# Side-chain swaps in a minibinder against interleukin-1

The target is interleukin-1 from Artiodactyla.

Target sequence: MAHPMLQKYPSYHHIRDSWQMVWVVKGNSLIAVPSSNNVEPVILSLIACRDMEFHEEGKGTPHYMGIKDKNLCLYCTEIQGYPTLQLKEEDIMNLYSKPRGEKHFLFHRSDEGSTVVFQSVSYPGWFIATSSEAGQPVTLTKERGTAKSTNYYLEGGL

Starting binder sequence: MTEQQEKDLIKMLYAIAELIFEEKRAGKRGSVEYRYLLQAHQYFEDIYVENPDFSPVLPELEGVSEEEEEKVKRMQARVLRRYRRKLQ

This is the structural model for those sequences.
Amino acid sequence: MAHPMLQKYPSYHHIRDSWQMVWVVKGNSLIAVPSSNNVEPVILSLIACRDMEFHEEGKGTPHYMGIKDKNLCLYCTEIQGYPTLQLKEEDIMNLYSKPRGEKHFLFHRSDEGSTVVFQSVSYPGWFIATSSEAGQPVTLTKERGTAKSTNYYLEGGL
Amino acid sequence: MTEQQEKDLIKMLYAIAELIFEEKRAGKRGSVEYRYLLQAHQYFEDIYVENPDFSPVLPELEGVSEEEEEKVKRMQARVLRRYRRKLQ
């Protein structure tokens, strides 16, 4: 049974992939880069969607994902036939507060060991992914466990 | 809201959530019962977030036909029965 996740405000996390890369905003994109003194990593905001329409047994709880202090949220849309990850200007609490969930802003958050995985709600089978090559965009992939990592370490969590 | 009220509210949310999943598995996402369950779940989620006193009084669904009202009443009874089992 999937339990409702009861939150009143977002949790905040630093995020790292299996290559220890962190995320930064560059223009309108999230980019995975090595951590260094010259890099200010994003702080990921996560809050569970309250609309049970999008809760599915056997999948992680749907969450909105934002960038703390930047009024940006992760969003999935189809560009030229392919599910594509974008950043959209939006307040995560505005999304959370709506009576109906905003499907294209939602990701199923699942645990795999000590890591988390994020699957698009709008595009089942497509996962947030990072390349082993530094400086590449955070994307969506349907092919887990190949050239791109879909597993992330969340640090913090207030 | 008291600690006991919060525990009971969570049991109500679980009872409604279980029924929502049952309706989904039965292919009934288009039914007035399913719409009611989503609305009722949201109603009690709002109580949790805003933190007023909880009581197990179910919300009503406005603007429904007499036939739909009977379906909603039957679903309300199912919700209360499921909730009461969780209190035991």

All structures and changes in binding described here are computed by a model, not measured.

## Step 1: L13Y/K24M

With L13Y/K24M in the binder's first helix, computed binding goes down sharply. In the starting design, L13 rests against target L6, and K24 hydrogen-bonds to the backbone of target M52, E53 and H55. The variant cannot be placed reliably on the target. Methionine cannot donate those bonds, a plausible cause, although the bulkier tyrosine may contribute.

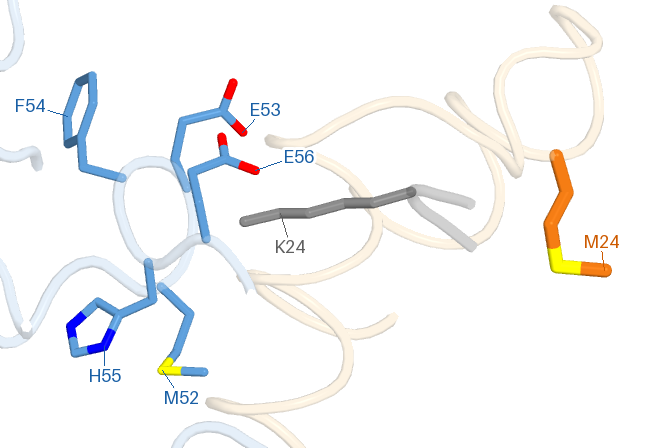
K24M overlaid on the earlier pose, with the old side chain gray, the new one orange and target M52, E53, F54, H55 and E56 blue. The close-ups each come from a single predicted structure, whose polar contacts are dashed; the description keeps to bonds found in a majority of the models.

## Step 2: H41F/P52E

H41F/P52E is predicted to stabilize the complex, and this variant becomes the incumbent, the design on which further swaps are made. In the second helix, binder H41 touches target M52, whereas F41 also reaches target M5. Binder Q42 gains contact with target P99. Phenylalanine plausibly suits the two methionines, and the binder's loop position 52 makes no lasting contact, but neither swap is tested alone.

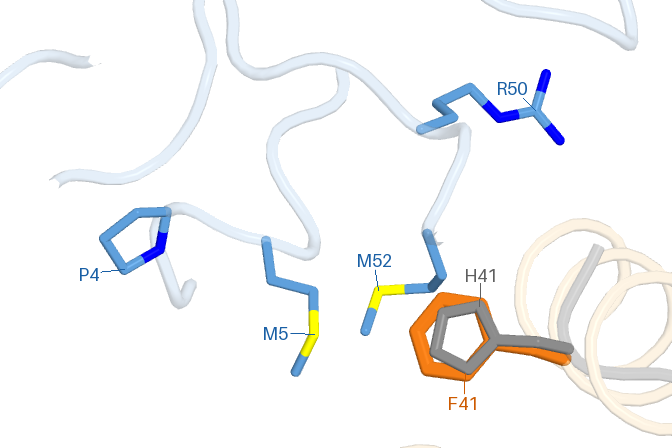
H41F beside target P4, M5, R50 and M52.

## Step 3: A17S/R25G

A17S/R25G is expected to reduce affinity greatly. Binder position 17 only grazes target M52 with either side chain, while glycine removes the salt bridge from binder R25 to target E57. The lost charge pair may be responsible, as may glycine's tendency to loosen a helix.

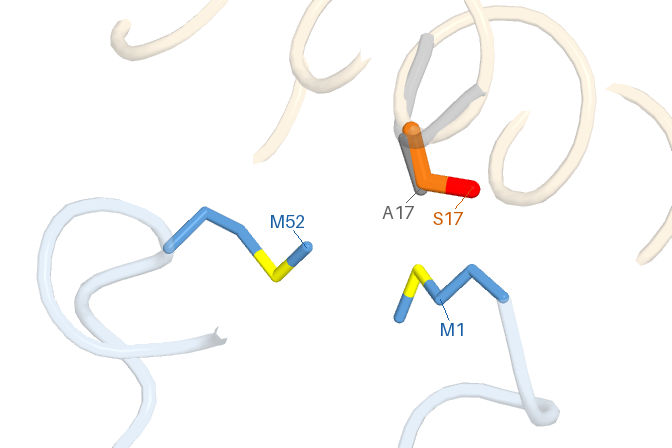
A17S near target M1 and M52.

## Step 4: Y14R/D46S

Computed binding goes down with Y14R/D46S. In the incumbent, Y14 hydrogen-bonds to target H3 and lies against target M5, and D46 pairs with target R50. Neither replacement holds a contact, so both helices lose interactions and either swap could account for the decline.

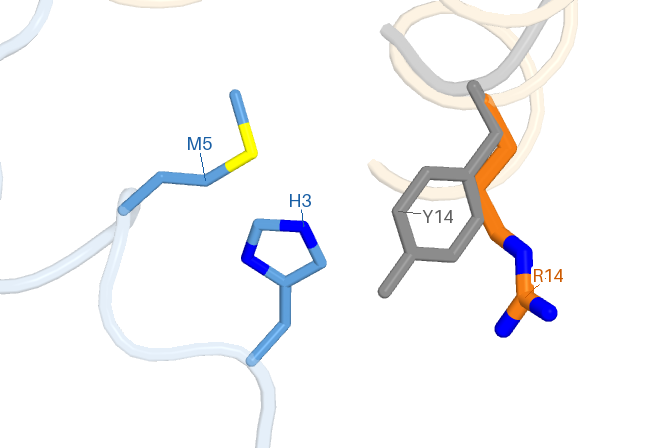
Y14R with target H3 and M5.

## Step 5: R29D

The loop swap R29D is predicted to destabilize the complex severely. Binder R29 forms salt bridges with target E53 and E56. Aspartate makes neither, and binder Y34 also lets go of target E53. This acidic patch appears to favor a positive partner and would likely repel another carboxylate.

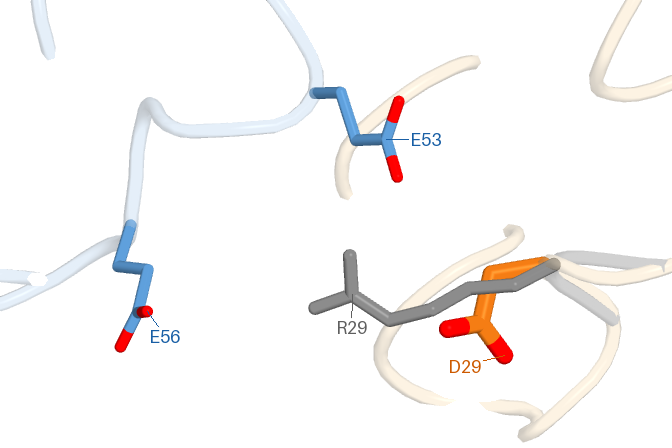
R29D with target E53 and E56.

## Step 6: Y14S/E45W

Y14S/E45W leaves computed binding essentially unchanged, and the incumbent stays. Binder S14 gives up the tyrosine's contacts and only brushes target H3. In the second helix, W45 loses the glutamate's salt bridge to target R50 but lies against target P4, L6 and R50 and hydrogen-bonds to target Y96. Gains and losses may cancel, or both swaps may matter little.

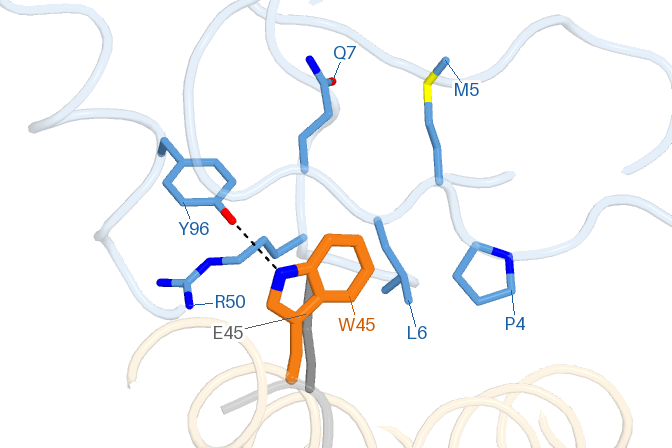
E45W among target P4, M5, L6, Q7, R50 and Y96.

## Step 7: Y14M/E23Y

Y14M/E23Y is expected to enhance affinity, and both swaps are carried forward. Binder Y14's contacts with target H3 and M5 disappear, and neither M14 nor position 23, also in the first helix, engages the target consistently. The contacts do not explain this gain.

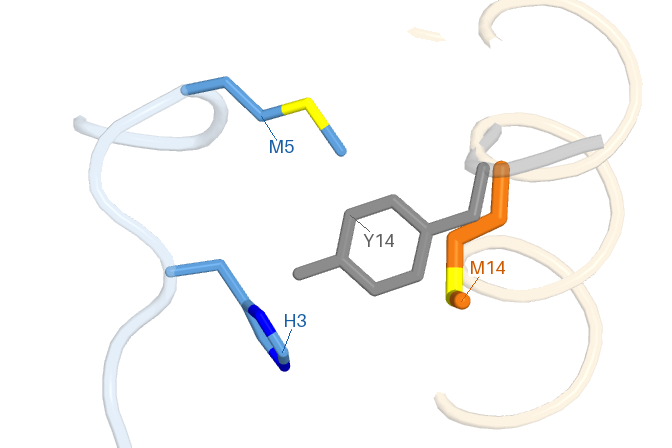
Y14M with target H3 and M5.

## Step 8: F41K

F41K sends computed binding steeply down. The incumbent's F41 sits against target M5 and M52, whereas the lysine variant has no dependable bound arrangement. Because this swap is made alone, it suggests that the methionine surface needs a nonpolar partner and tolerates a charge poorly.

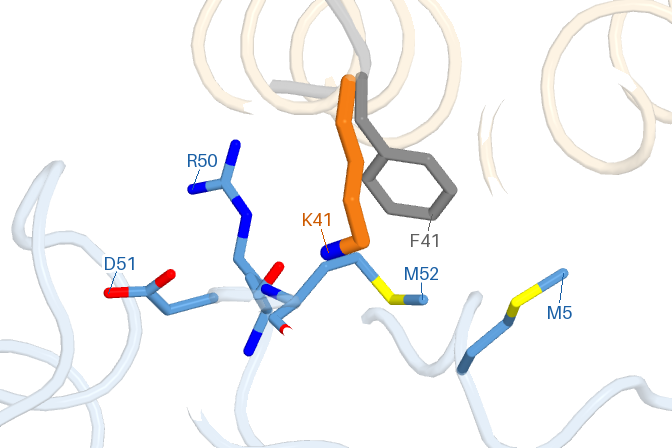
F41K superimposed on the earlier pose, with target M5, R50, D51 and M52.

## Step 9: I10K/R29K

A large reduction in affinity is expected from I10K/R29K. Binder K10 still touches target L6, but brings a charge to a contact that was nonpolar. Binder K29 keeps the salt bridge to target E53 and loses the one to target E56, perhaps because lysine spans two carboxylates less readily than arginine. The two effects cannot be separated.

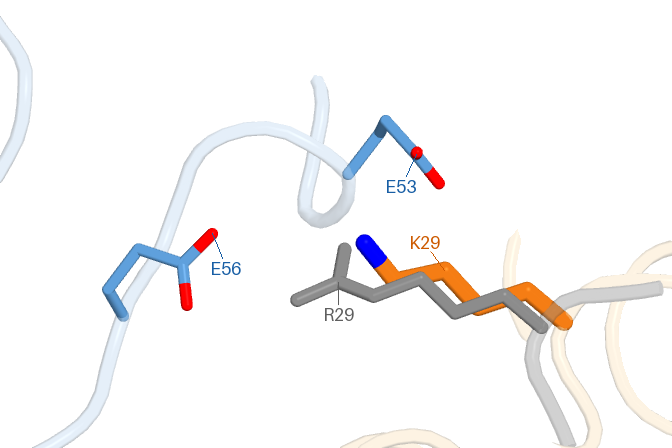
R29K beside target E53 and E56.

## Step 10: D46E

D46E is predicted to destabilize the complex. Either acid forms a salt bridge with target R50, but packing against target K8 shifts from binder Y48 to V49. The extra methylene may alter how this end of the second helix sits, implying that length matters as well as charge.

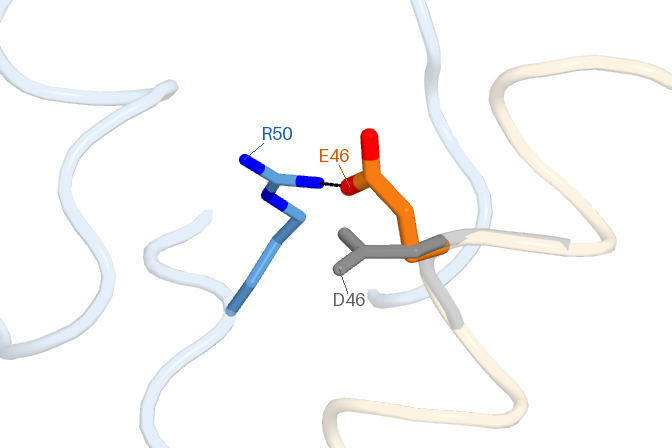
D46E beside target R50.

## Step 11: E45M

Computed binding goes up with E45M, which joins the incumbent. Methionine gives up the salt bridge to target R50 but still lies along that residue and now reaches target L6. Binder M14 settles against target M5 and L6, and binder V49 against target Y96.

Several polar links are lost: those from binder R29 and Y34 to target E53, and the hydrogen bond from binder Q42 to the target P99 backbone. The broader nonpolar contact apparently outweighs them.

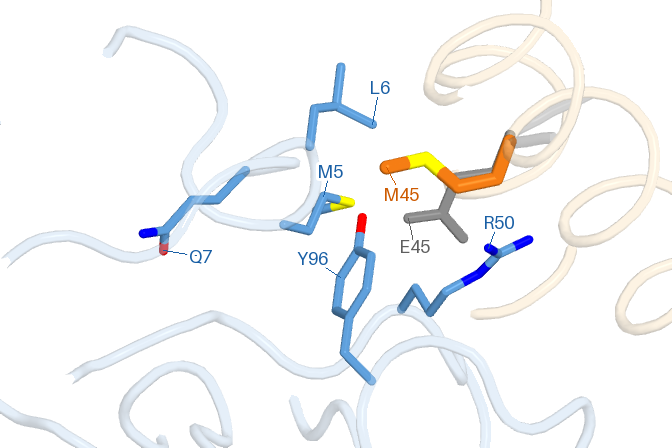
E45M among target M5, L6, Q7, R50 and Y96.

## Step 12: R29H/M45Y

R29H/M45Y is expected to reduce affinity. Histidine drops the binder loop's remaining salt bridge, to target E56. Binder Y45 hydrogen-bonds to target Y96 and the target M5 backbone, but both it and binder L13 lose touch with target L6. The new bonds seem not to repay these losses, though either swap could be at fault.

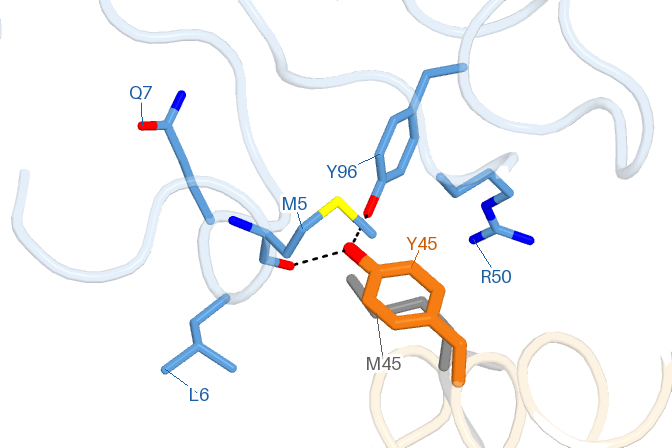
M45Y among target M5, L6, Q7, R50 and Y96.

## Step 13: F21H/L38K

Under F21H/L38K, computed binding goes down. Binder H21 retains the phenylalanine's contacts with target M52, H55 and E57, but not E56. Binder K38 trades leucine's packing against target M52 and E53 for a salt bridge to the latter. Binder L13, M14 and M45 all leave target L6, again suggesting that added polar bonds compensate poorly for lost packing.

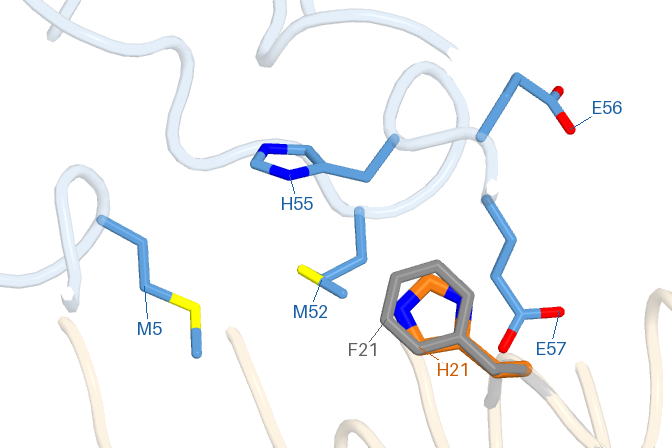
F21H with target M5, M52, H55, E56 and E57.

## Step 14: K24L/F41L

K24L/F41L is predicted to destabilize the complex greatly, and no reliable binding geometry emerges. Leucine cannot reproduce binder K24's hydrogen bonds to the target backbone, and it offers target M52 less surface than binder F41 does. Either loss may contribute.

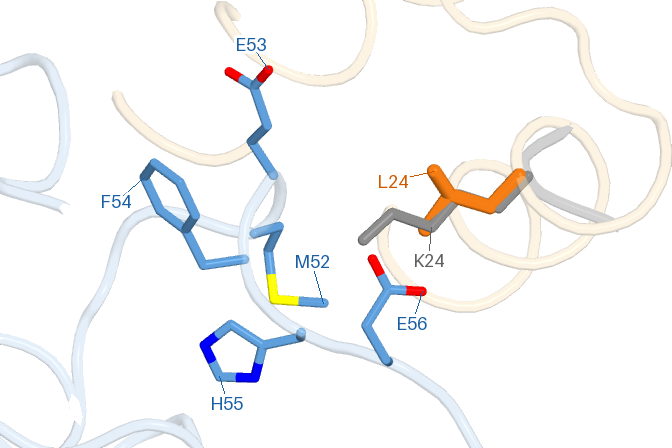
K24L overlaid on the earlier pose, with target M52, E53, F54, H55 and E56.

## Step 15: E6H

Expected affinity holds roughly level with E6H, which is not retained. Neither side chain at this early position in the binder's first helix keeps a target contact, which fits the neutral result despite a few contact shifts elsewhere.

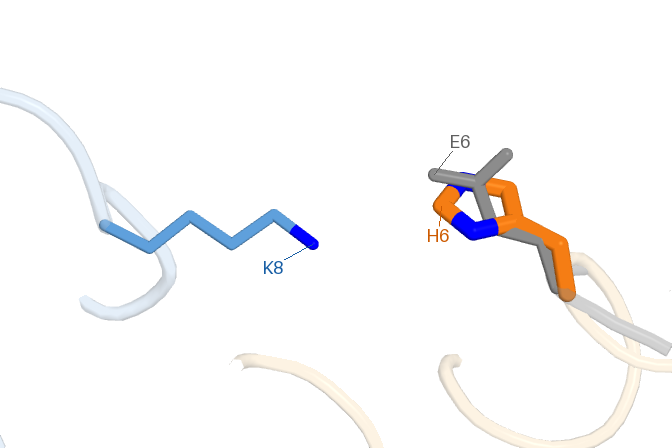
E6H shown with target K8.

## Step 16: K24V/M45E

Computed binding goes far down with K24V/M45E, and the model finds no convincing placement for the binder. Valine cannot make binder K24's hydrogen bonds to the target backbone, while glutamate reverses the favorable swap of step 11. Both probably contribute.

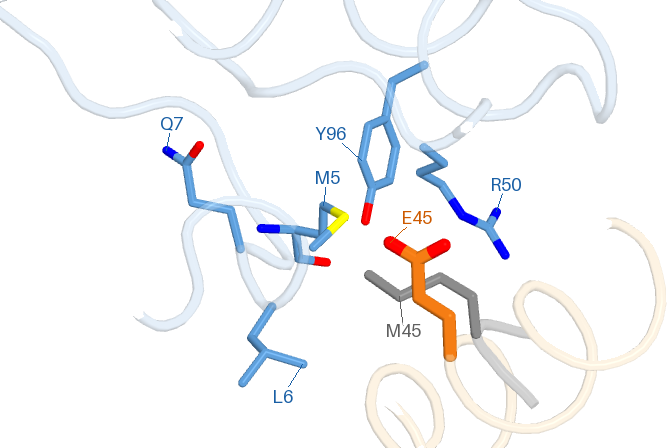
M45E superimposed on the earlier pose, with target M5, L6, Q7, R50 and Y96.

## Step 17: I10Q/I20Y

I10Q/I20Y is expected to reduce affinity sharply. Like the isoleucines they replace, binder Q10 touches target L6 and binder Y20 touches target M52. The tyrosine also hydrogen-bonds to target E53 and the target M52 backbone, while binder K24 loses its bonds to the backbone of both. Tyrosine may displace the lysine, although a polar residue at position 10 could also be costly.

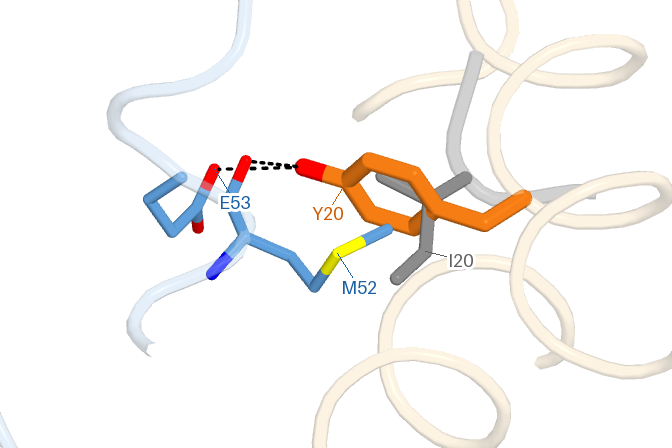
I20Y beside target M52 and E53.

## The design carrying Y14M/E23Y/H41F/E45M/P52E

The best design is the incumbent from step 11, whose computed binding is far above that of the start.

Final sequence: MTEQQEKDLIKMLMAIAELIFEYKRAGKRGSVEYRYLLQAFQYFMDIYVENEDFSPVLPELEGVSEEEEEKVKRMQARVLRRYRRKLQ

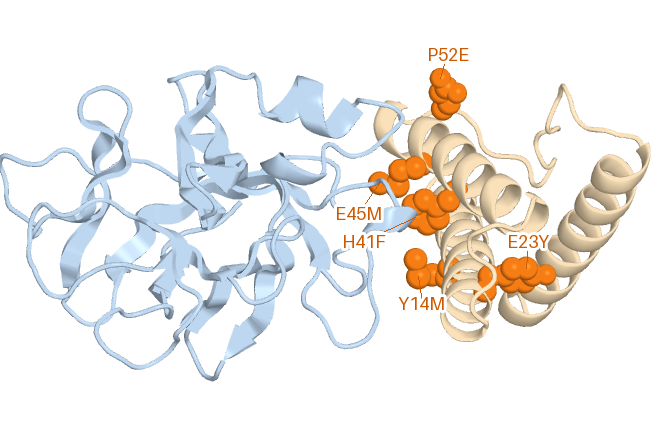
The final complex, with the target pale blue, the binder pale orange and side chains that differ from the start as orange spheres.

## What the target wants from a binder

The predictions favor nonpolar side chains around two target residues: L6, met by binder I10, L13, M14, M45 and Y48, and M52, met by binder I20, F21, L38 and F41. Single swaps support methionine over glutamate at position 45 and phenylalanine over lysine at 41. Binder Y23 and E52 arrive in favorable pairs but make no lasting contact, so their own value is unknown.

Opposite the target's acidic stretch from E53 to E57, the predictions favor positive binder residues: K24 for backbone hydrogen bonds, and R25 and R29 for salt bridges. Every variant lacking K24 loses a reliable placement, though each carries a second swap. At binder position 46, facing target R50, aspartate is preferred to glutamate.

The clearest things to avoid in the binder, according to the model, are lysine at 41 and an acid at 29. Paired swaps also caution against polar or charged residues at 10, 21 and 38, tyrosine at 20, and any replacement of K24 that cannot donate hydrogen bonds.